# Nanobody mutants against actinomycete 8-oxo-dGTP diphosphatase

The target is 8-oxo-dGTP diphosphatase from Actinomycetes, and the binder is a nanobody. Residues are numbered sequentially along each chain as shown, so binder numbers do not follow an antibody numbering scheme.

Target sequence: MYRWHAPPPRLDIRRLRPRATRVWEAPLVSPIKQFEVVGAVIVADGLVLCAQRGPMGSLAGMWEFPGGKIEPGETPRAALEREISEELRCVVSVRDQVATTRHEYPFGIVTLTTFYCDLLDGTPTLTEHAEVRWLPPGELRGLDWAPADIPAVEKISADLVA

Starting binder sequence: EVQLQESGGGLVQAGGSLRLSCAASGRTFSIDVMGWFRQAPGKEREFVAEIEESDGSTYYADSVKGRFTISRDNAKNTVYLQMNSLKPEDTAVYYCAALARFGRLKEYWGQGTQVTVSS

Predicted starting complex, target first:
Amino acid sequence: MYRWHAPPPRLDIRRLRPRATRVWEAPLVSPIKQFEVVGAVIVADGLVLCAQRGPMGSLAGMWEFPGGKIEPGETPRAALEREISEELRCVVSVRDQVATTRHEYPFGIVTLTTFYCDLLDGTPTLTEHAEVRWLPPGELRGLDWAPADIPAVEKISADLVA
Amino acid sequence: EVQLQESGGGLVQAGGSLRLSCAASGRTFSIDVMGWFRQAPGKEREFVAEIEESDGSTYYADSVKGRFTISRDNAKNTVYLQMNSLKPEDTAVYYCAALARFGRLKEYWGQGTQVTVSS
């Protein structure tokens, strides 16, 4: 569930009943824009990489799985490999899907799909995030996760805390 | 990070025109979409116009089509909102917004600029 962090008050409580809650009247007569976003659940030595959003912009200071938008012509795998190289300067191999979460932005609907990833080369280096942290799966819930990432955190806990 | 600064607001008579500017700084190469929103007192924020960085495509709310034009200066990371044929109903704080694609999608917002249309 995504909230506006700009000064004016937010829309009413998230009413998901009709998918078109009033986030937008639609910028055109056509459907609301949709974005496909991927996120990497990077696992190394039994630990999960967690990234903290910077101090500016939406959801400042909250935690997320690193990733970004799939560009035209990209596969989800290619998009994740590119995003992780750009953001963290390391190389990953994309594995099984973790979760898919729909989230509403003022510019459109974002569908976040997360995948397990292996770290193949490099050490995560901060470029945009305020912090990265390697945590055991059982400790993930202790972080203040962005709402869109919470379903993935729950799935990871079910998958890996046994 | 991306920072946005609006300018150009003010008082104008009905039927008049204003041009708003929004200058972006910081990691501006990551911006996918820039746009304008507005909020009148006691009302919810509403979409006004947007422009996509990739191909310059523009989109407008029905209430402003034909009167407002969003444009950008590619060299300066600045978008403009030309507002013509202004009506008292256009009175609001106008906010510049950007959707950046570097990493996970992030919304950035300016501080807002007041536009007041008097009759």

The structures and the outcomes on this page are all computed, and every statement about binding is a prediction drawn from a modeled interface, not a measurement.

1. The first mutant carries Gly35Arg, in CDR1 of the binder. Gly35 has no steady contact with the target in the starting design, which serves as the first baseline. It is Gly35Arg that is being evaluated, and the resulting binder is predicted to be a tighter binder of the target than the baseline, so it becomes the new baseline. The Arg35 side chain hydrogen-bonds to the backbone of target Phe107 and lies against that residue. The pose also shifts: binder Arg45 loses its contact with target Pro8, and binder Arg101 moves away from the like charge of target Arg82. A likely reason is that a long, polar side chain adds contacts where glycine has none to offer.

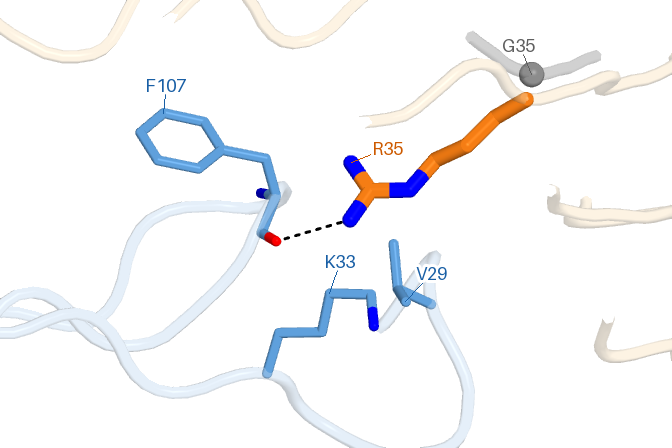
Close-up of Gly35Arg, with the old residue in gray, the new one in orange and target residues Val29, Lys33 and Phe107 in blue. Each close-up shows one of several predicted models, with close polar atoms joined by dashes; the text goes by what most predictions agree on, which may be fewer bonds.

2. Next comes Leu99Ala, in CDR3. In the baseline, Leu99 rests against target Phe35 and Phe107, a greasy side chain on two aromatic ones. Versus the baseline, the Leu99Ala mutant is probably a far weaker binder, and the baseline stays. The model finds no dependable placement for the mutant, so there are no new contacts to read. The inference is that, with the rest of this loop as it is, the nonpolar bulk of leucine matters.

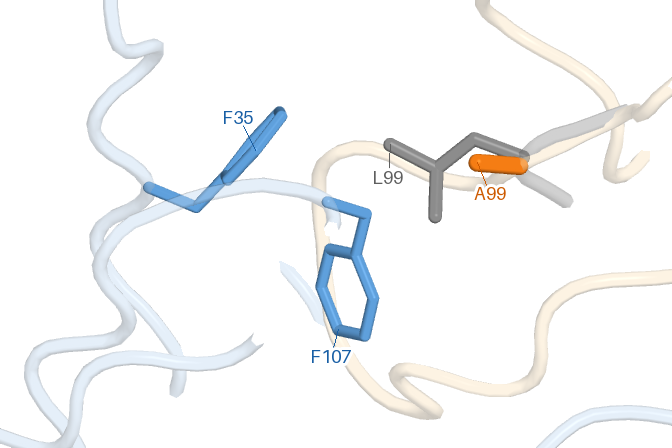
Close-up of Leu99Ala beside target Phe35 and Phe107, with the mutant laid onto the earlier design's pose.

3. This mutant carries Glu107Arg, also in CDR3. The backbone of binder Glu107 makes hydrogen bonds to both the backbone and the side chain of target Ser58, while the residue also sits against target Phe107. Glu107Arg probably impairs binding severely, and the baseline is kept. Again the predicted complex is too uncertain to give new contacts. The swap reverses the charge and lengthens the side chain, and either change could be the problem; the contacts do not say which.

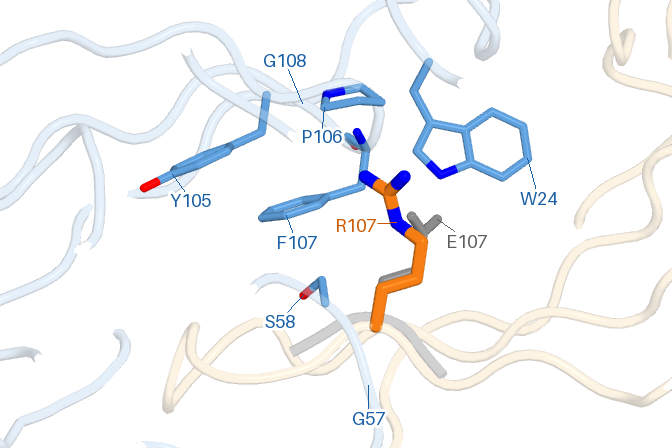
Close-up of Glu107Arg, laid onto the earlier design's pose, with target Trp24, Gly57, Ser58, Tyr105, Pro106, Phe107 and Gly108.

4. Here the swap is Glu52Trp, in CDR2. Glu52 forms a salt bridge with target Lys33 and lies against it. In the event of Glu52Trp, affinity for the target will probably decrease, so the baseline does not change. Trp52 turns up against target Phe35 instead, and the pose shifts. Two neighbors lose their hold on Lys33 as well: binder Val33 its packing, and binder Glu50 its salt bridge. The likely reason is lost charge pairing, since tryptophan cannot replace the negative charge that faces the lysine, and its aromatic contact with Phe35 does not seem to make up for that.

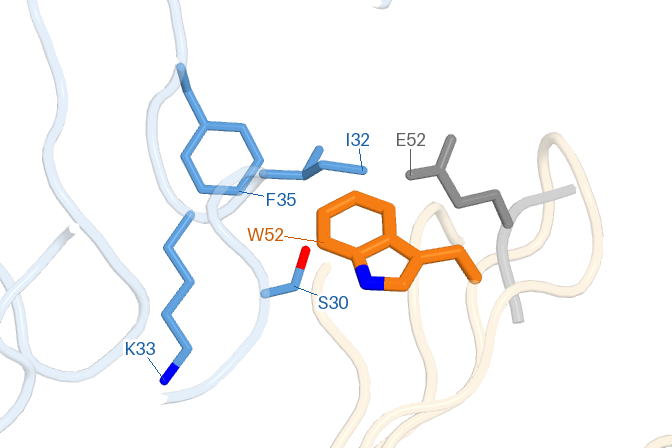
Close-up of Glu52Trp with target Ser30, Ile32, Lys33 and Phe35.

5. This mutant returns to position 99 with Leu99Lys. As before, Leu99 in the baseline touches target Phe35 and Phe107. When Leu99Lys is modeled, the complex with the target is predicted to be strongly destabilized, and the baseline stands. No reliable pose emerges, so the lysine's own contacts are unknown. A plausible reason is polarity, because the swap puts a positive charge where a nonpolar side chain had faced two aromatic rings.

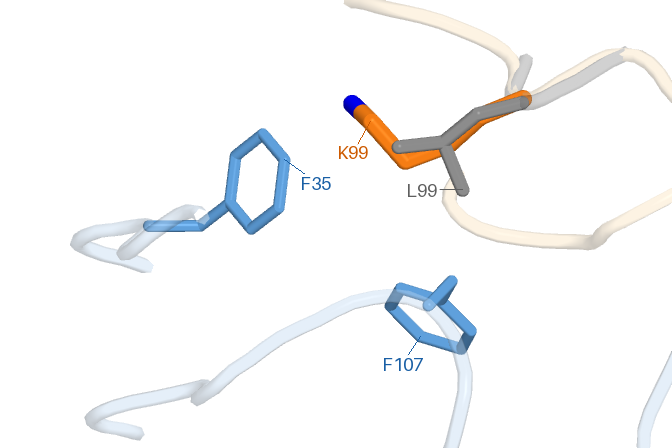
Close-up of Leu99Lys near target Phe35 and Phe107, with the mutant laid onto the earlier design's pose.

6. The swap is Tyr59Lys, in CDR2. Tyr59 rests on target Pro31. It is Tyr59Lys that is being evaluated, and the resulting binder is predicted to be about as tight a binder of the target as the baseline, which is left as it was. Lys59 still rests on Pro31. The inference is that this contact does not depend on an aromatic ring, since the long carbon chain of lysine can cover a proline too.

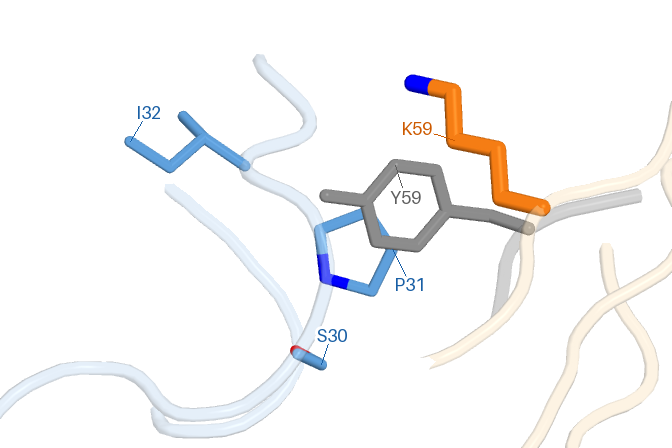
Close-up of Tyr59Lys with target Ser30, Pro31 and Ile32.

7. This mutant combines Leu99Ala/Glu107Arg. The baseline residues are the ones already described: Leu99 against target Phe35 and Phe107, and Glu107 bonded through its backbone to target Ser58 and resting on Phe107. Versus the baseline, the Leu99Ala/Glu107Arg mutant is probably much the weaker binder, and it is not carried forward. Its placement on the target is not trustworthy. Each swap is also predicted to be very harmful alone, so the result fits both, but the pair cannot show how much each contributes.

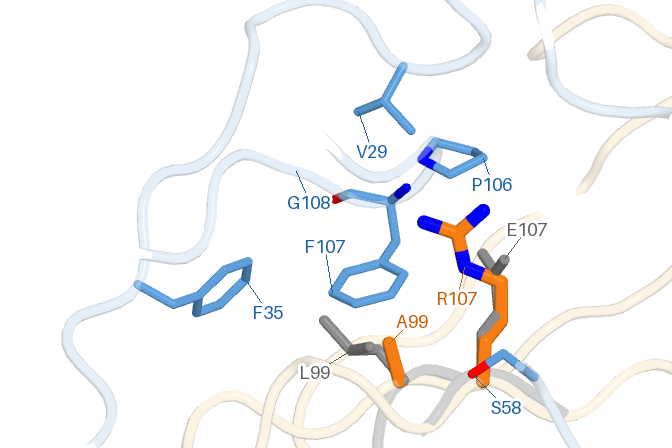
Close-up of Leu99Ala/Glu107Arg, laid onto the earlier design's pose, with target Val29, Phe35, Ser58, Pro106, Phe107 and Gly108.

8. The next pair is Arg35Leu/Arg104Leu. Arg35 hydrogen-bonds to the backbone of target Phe107. Arg104, in CDR3, does more: it forms a salt bridge with target Asp149, its side chain hydrogen-bonds to the backbone of Phe65, its backbone pairs with that of Gly67, and it packs against Glu64, Gly67 and Leu112. Arg35Leu/Arg104Leu probably impairs binding to a large degree, and the baseline remains. The model gives no firm pose. Leucine can neither carry the charge nor make the side-chain hydrogen bonds at either position, which may be the reason, but this mutant does not separate the two swaps.

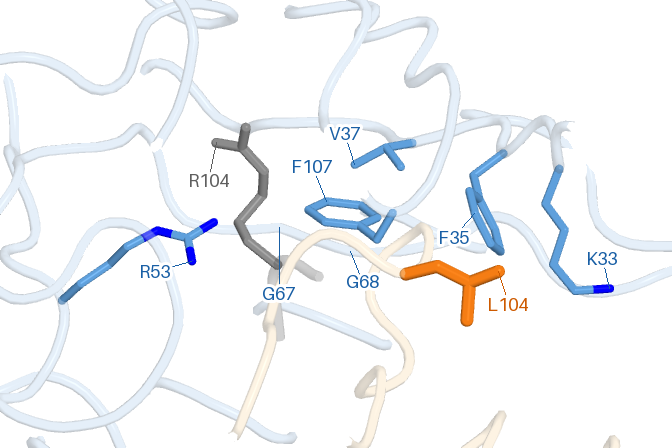
Close-up of the Arg104Leu swap from this pair, laid onto the earlier design's pose, with target Lys33, Phe35, Val37, Arg53, Gly67, Gly68 and Phe107.

9. Arg104Tyr changes position 104 alone. The old residue is the same well-connected arginine, with its salt bridge to target Asp149 and its bonds to Phe65 and Gly67. In the event of Arg104Tyr, affinity for the target will probably decrease sharply, and the baseline is retained. No confident contacts can be listed for Tyr104. Tyrosine is large and can hydrogen-bond, but it lacks the positive charge, so the loss of the pairing with Asp149 is a reasonable inference.

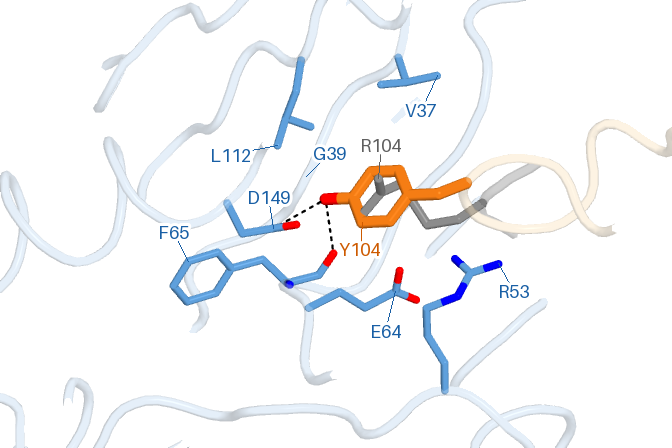
Close-up of Arg104Tyr with target Val37, Gly39, Arg53, Glu64, Phe65, Leu112 and Asp149.

10. This mutant carries Arg101Trp/Lys106Ser, both in CDR3. Arg101 forms a salt bridge with target Glu71 but sits close to the like charge of target Lys69. Lys106 forms a salt bridge with target Glu128 and lies against target Arg53, another like charge. When Arg101Trp/Lys106Ser is modeled, the complex with the target is predicted to be stabilized, and this mutant becomes the new baseline. Trp101 spreads over target Phe35, Val37, Gly68 and Lys69, while Ser106 makes only light contact with Arg53, Gly57, Ser58 and Leu59. The pose shifts, and binder Arg104 gains a salt bridge with target Glu64. Binder Arg27 and Asp32 lose theirs, with Glu128 and Lys69. One inference is that a broad aromatic side chain suits the nonpolar surface at Phe35 and Val37, though the two swaps were not tested apart.

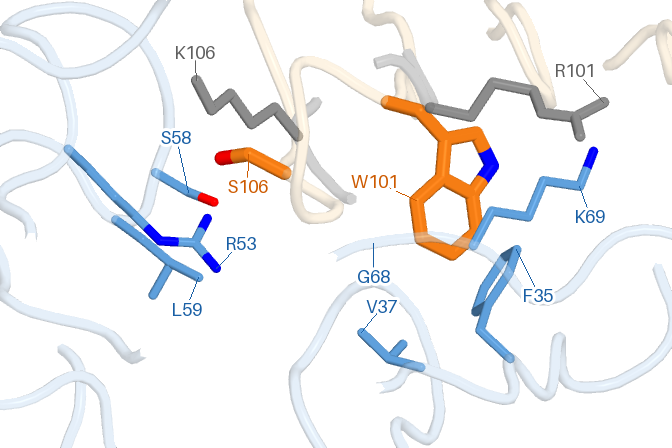
Close-up of Arg101Trp/Lys106Ser with target Phe35, Val37, Arg53, Ser58, Leu59, Gly68 and Lys69.

11. The swap is Phe102Leu, in CDR3. Phe102 packs against target Glu128. It is Phe102Leu that is being evaluated, and the resulting binder is predicted to be roughly as tight a binder of the target as the baseline, which does not change. Leu102 only grazes Glu128. Since the contact thins without a predicted cost, this phenylalanine probably adds little by resting on an acidic residue.

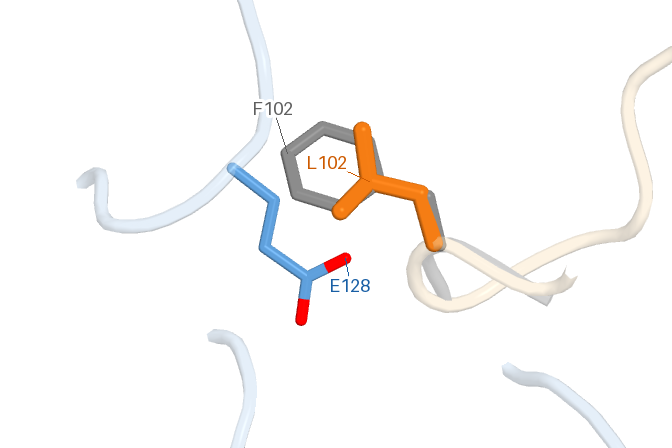
Close-up of Phe102Leu with target Glu128.

12. Asp32Gln is a CDR1 swap. In the current baseline, Asp32 packs against target Phe35. Versus the baseline, the Asp32Gln mutant is probably an equally good binder, give or take, and the baseline stays in place. Gln32 keeps the contact with Phe35. The pose moves, and binder Arg27 regains a salt bridge with target Glu128. A neutral polar side chain seems able to stand in for the acid here, perhaps because the contact that is kept does not need a charge.

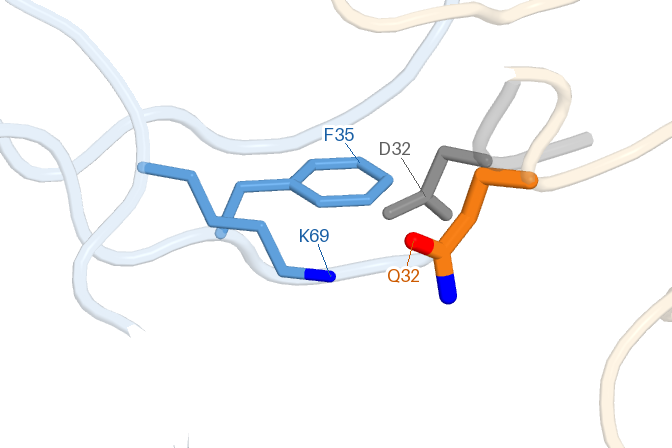
Close-up of Asp32Gln with target Phe35 and Lys69.

13. This mutant carries Leu105Phe, in CDR3. Leu105 sits against target Phe35 and Phe107, and its backbone hydrogen-bonds to target Arg53. Leu105Phe probably impairs binding very strongly, and the baseline holds. The modeled pose is too unsure to yield contacts. Both residues are nonpolar, so polarity is not the issue; the inference is that the larger aromatic ring does not fit where leucine does.

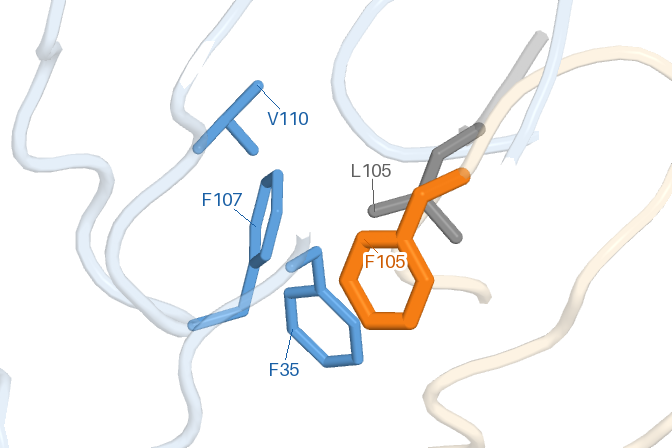
Close-up of Leu105Phe with target Phe35, Phe107 and Val110.

14. Leu99Ala appears again, now in the baseline that has Trp101 and Ser106. Leu99 still packs against target Phe35 and Phe107. In the event of Leu99Ala, affinity for the target will probably increase, and the mutant becomes the new baseline. Ala99 touches Phe35 and Phe107 only lightly. Elsewhere, the backbone of binder Arg104 pairs with that of target Gly67, and the side chain of binder Ser106 hydrogen-bonds to the backbone of target Ser58; binder Val33 loses its contact with Lys33. The same swap is predicted to be very harmful in the earlier baseline, so its effect depends on its surroundings. Possibly Trp101, which also covers Phe35, makes the bulk of leucine less necessary.

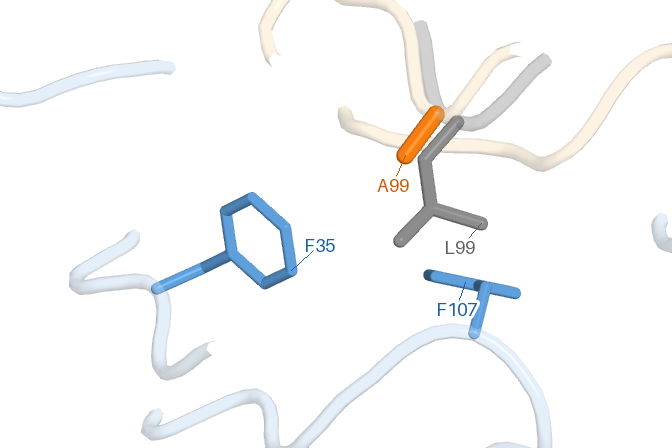
Close-up of Leu99Ala in the later baseline, with target Phe35 and Phe107.

15. The swap is Glu107Met. Glu107 keeps its two backbone hydrogen bonds to target Ser58 and its contact with target Phe107. When Glu107Met is modeled, the complex with the target is predicted to be destabilized, plainly but not drastically, and the baseline is unchanged. Met107 keeps all of those contacts, and the only listed loss is that of binder Tyr59 against target Ser30. The contacts therefore do not really explain the result, although the missing negative charge may play a part.

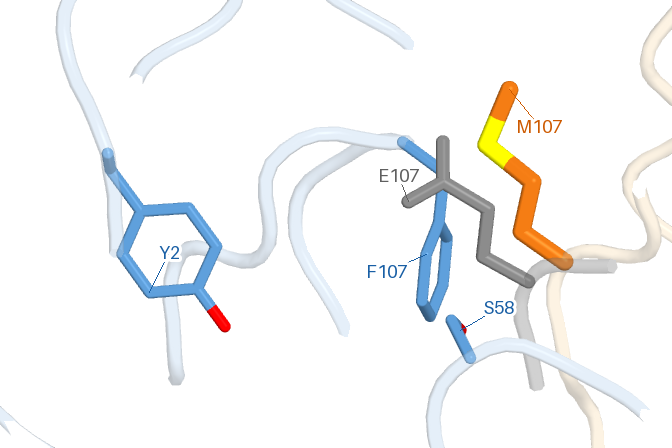
Close-up of Glu107Met with target Tyr2, Ser58 and Phe107.

16. This mutant pairs Leu105Ile/Glu107Ser. Leu105 packs against target Phe35 and Phe107 and bonds through its backbone to Arg53, while Glu107 bonds through its backbone to Ser58. It is Leu105Ile/Glu107Ser that is being evaluated, and the resulting binder is predicted to be a far looser binder of the target than the baseline, which is therefore kept. Ile105 barely reaches Arg53, and Ser107 has only a faint contact with Gly57. The pose shifts, and binder Glu1, Tyr59 and Trp101 each lose a contact. The loss of so many contacts fits the outcome, but the pair does not reveal which swap causes it.

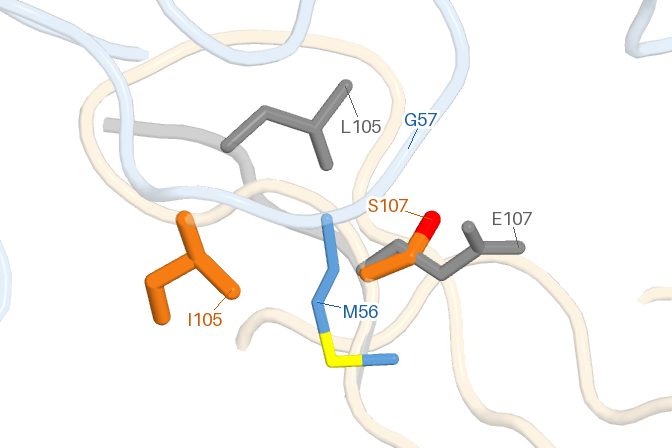
Close-up of Leu105Ile/Glu107Ser with target Met56 and Gly57, with the old binder laid onto the new pose.

The best design overall is the last baseline, which carries Gly35Arg, Leu99Ala, Arg101Trp and Lys106Ser. It is predicted to bind far better than the starting design, in a pose the model is confident about.

Final binder sequence: EVQLQESGGGLVQAGGSLRLSCAASGRTFSIDVMRWFRQAPGKEREFVAEIEESDGSTYYADSVKGRFTISRDNAKNTVYLQMNSLKPEDTAVYYCAAAAWFGRLSEYWGQGTQVTVSS

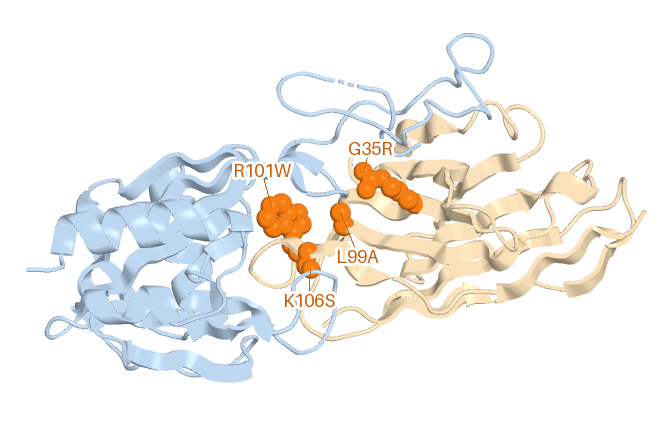
The whole final complex, with the target in pale blue, the binder in pale orange and the side chains that differ from the start as orange spheres.

## What this target wants from a binder

The predictions favor a binder whose CDR3 carries most of the interface. Position 104 needs an arginine, which reaches target Glu64 and Asp149; tyrosine is predicted to fail there, and so is leucine, though leucine was tried only alongside a swap at 35. Position 105 favors leucine. Phenylalanine appears too large, and isoleucine was seen only in a failing pair. Position 107 is best left as glutamate: arginine is predicted to be very harmful, methionine moderately so, and serine is untested alone.

Target Phe35 and Val37 offer a nonpolar surface that Trp101 covers well, although its benefit was predicted only together with Ser106. Position 99 depends on context: alanine is favored once Trp101 and Ser106 are present but not before, and lysine is predicted to do badly in the earlier setting.

Outside CDR3, the predictions favor arginine at 35, where it reaches the backbone of Phe107, and an acid at 52 to pair with target Lys33. Positions 32, 59 and 102 look tolerant of the one swap tried at each. The things to avoid are giving up the charge at 104 or 52, reversing it at 107, and crowding position 105.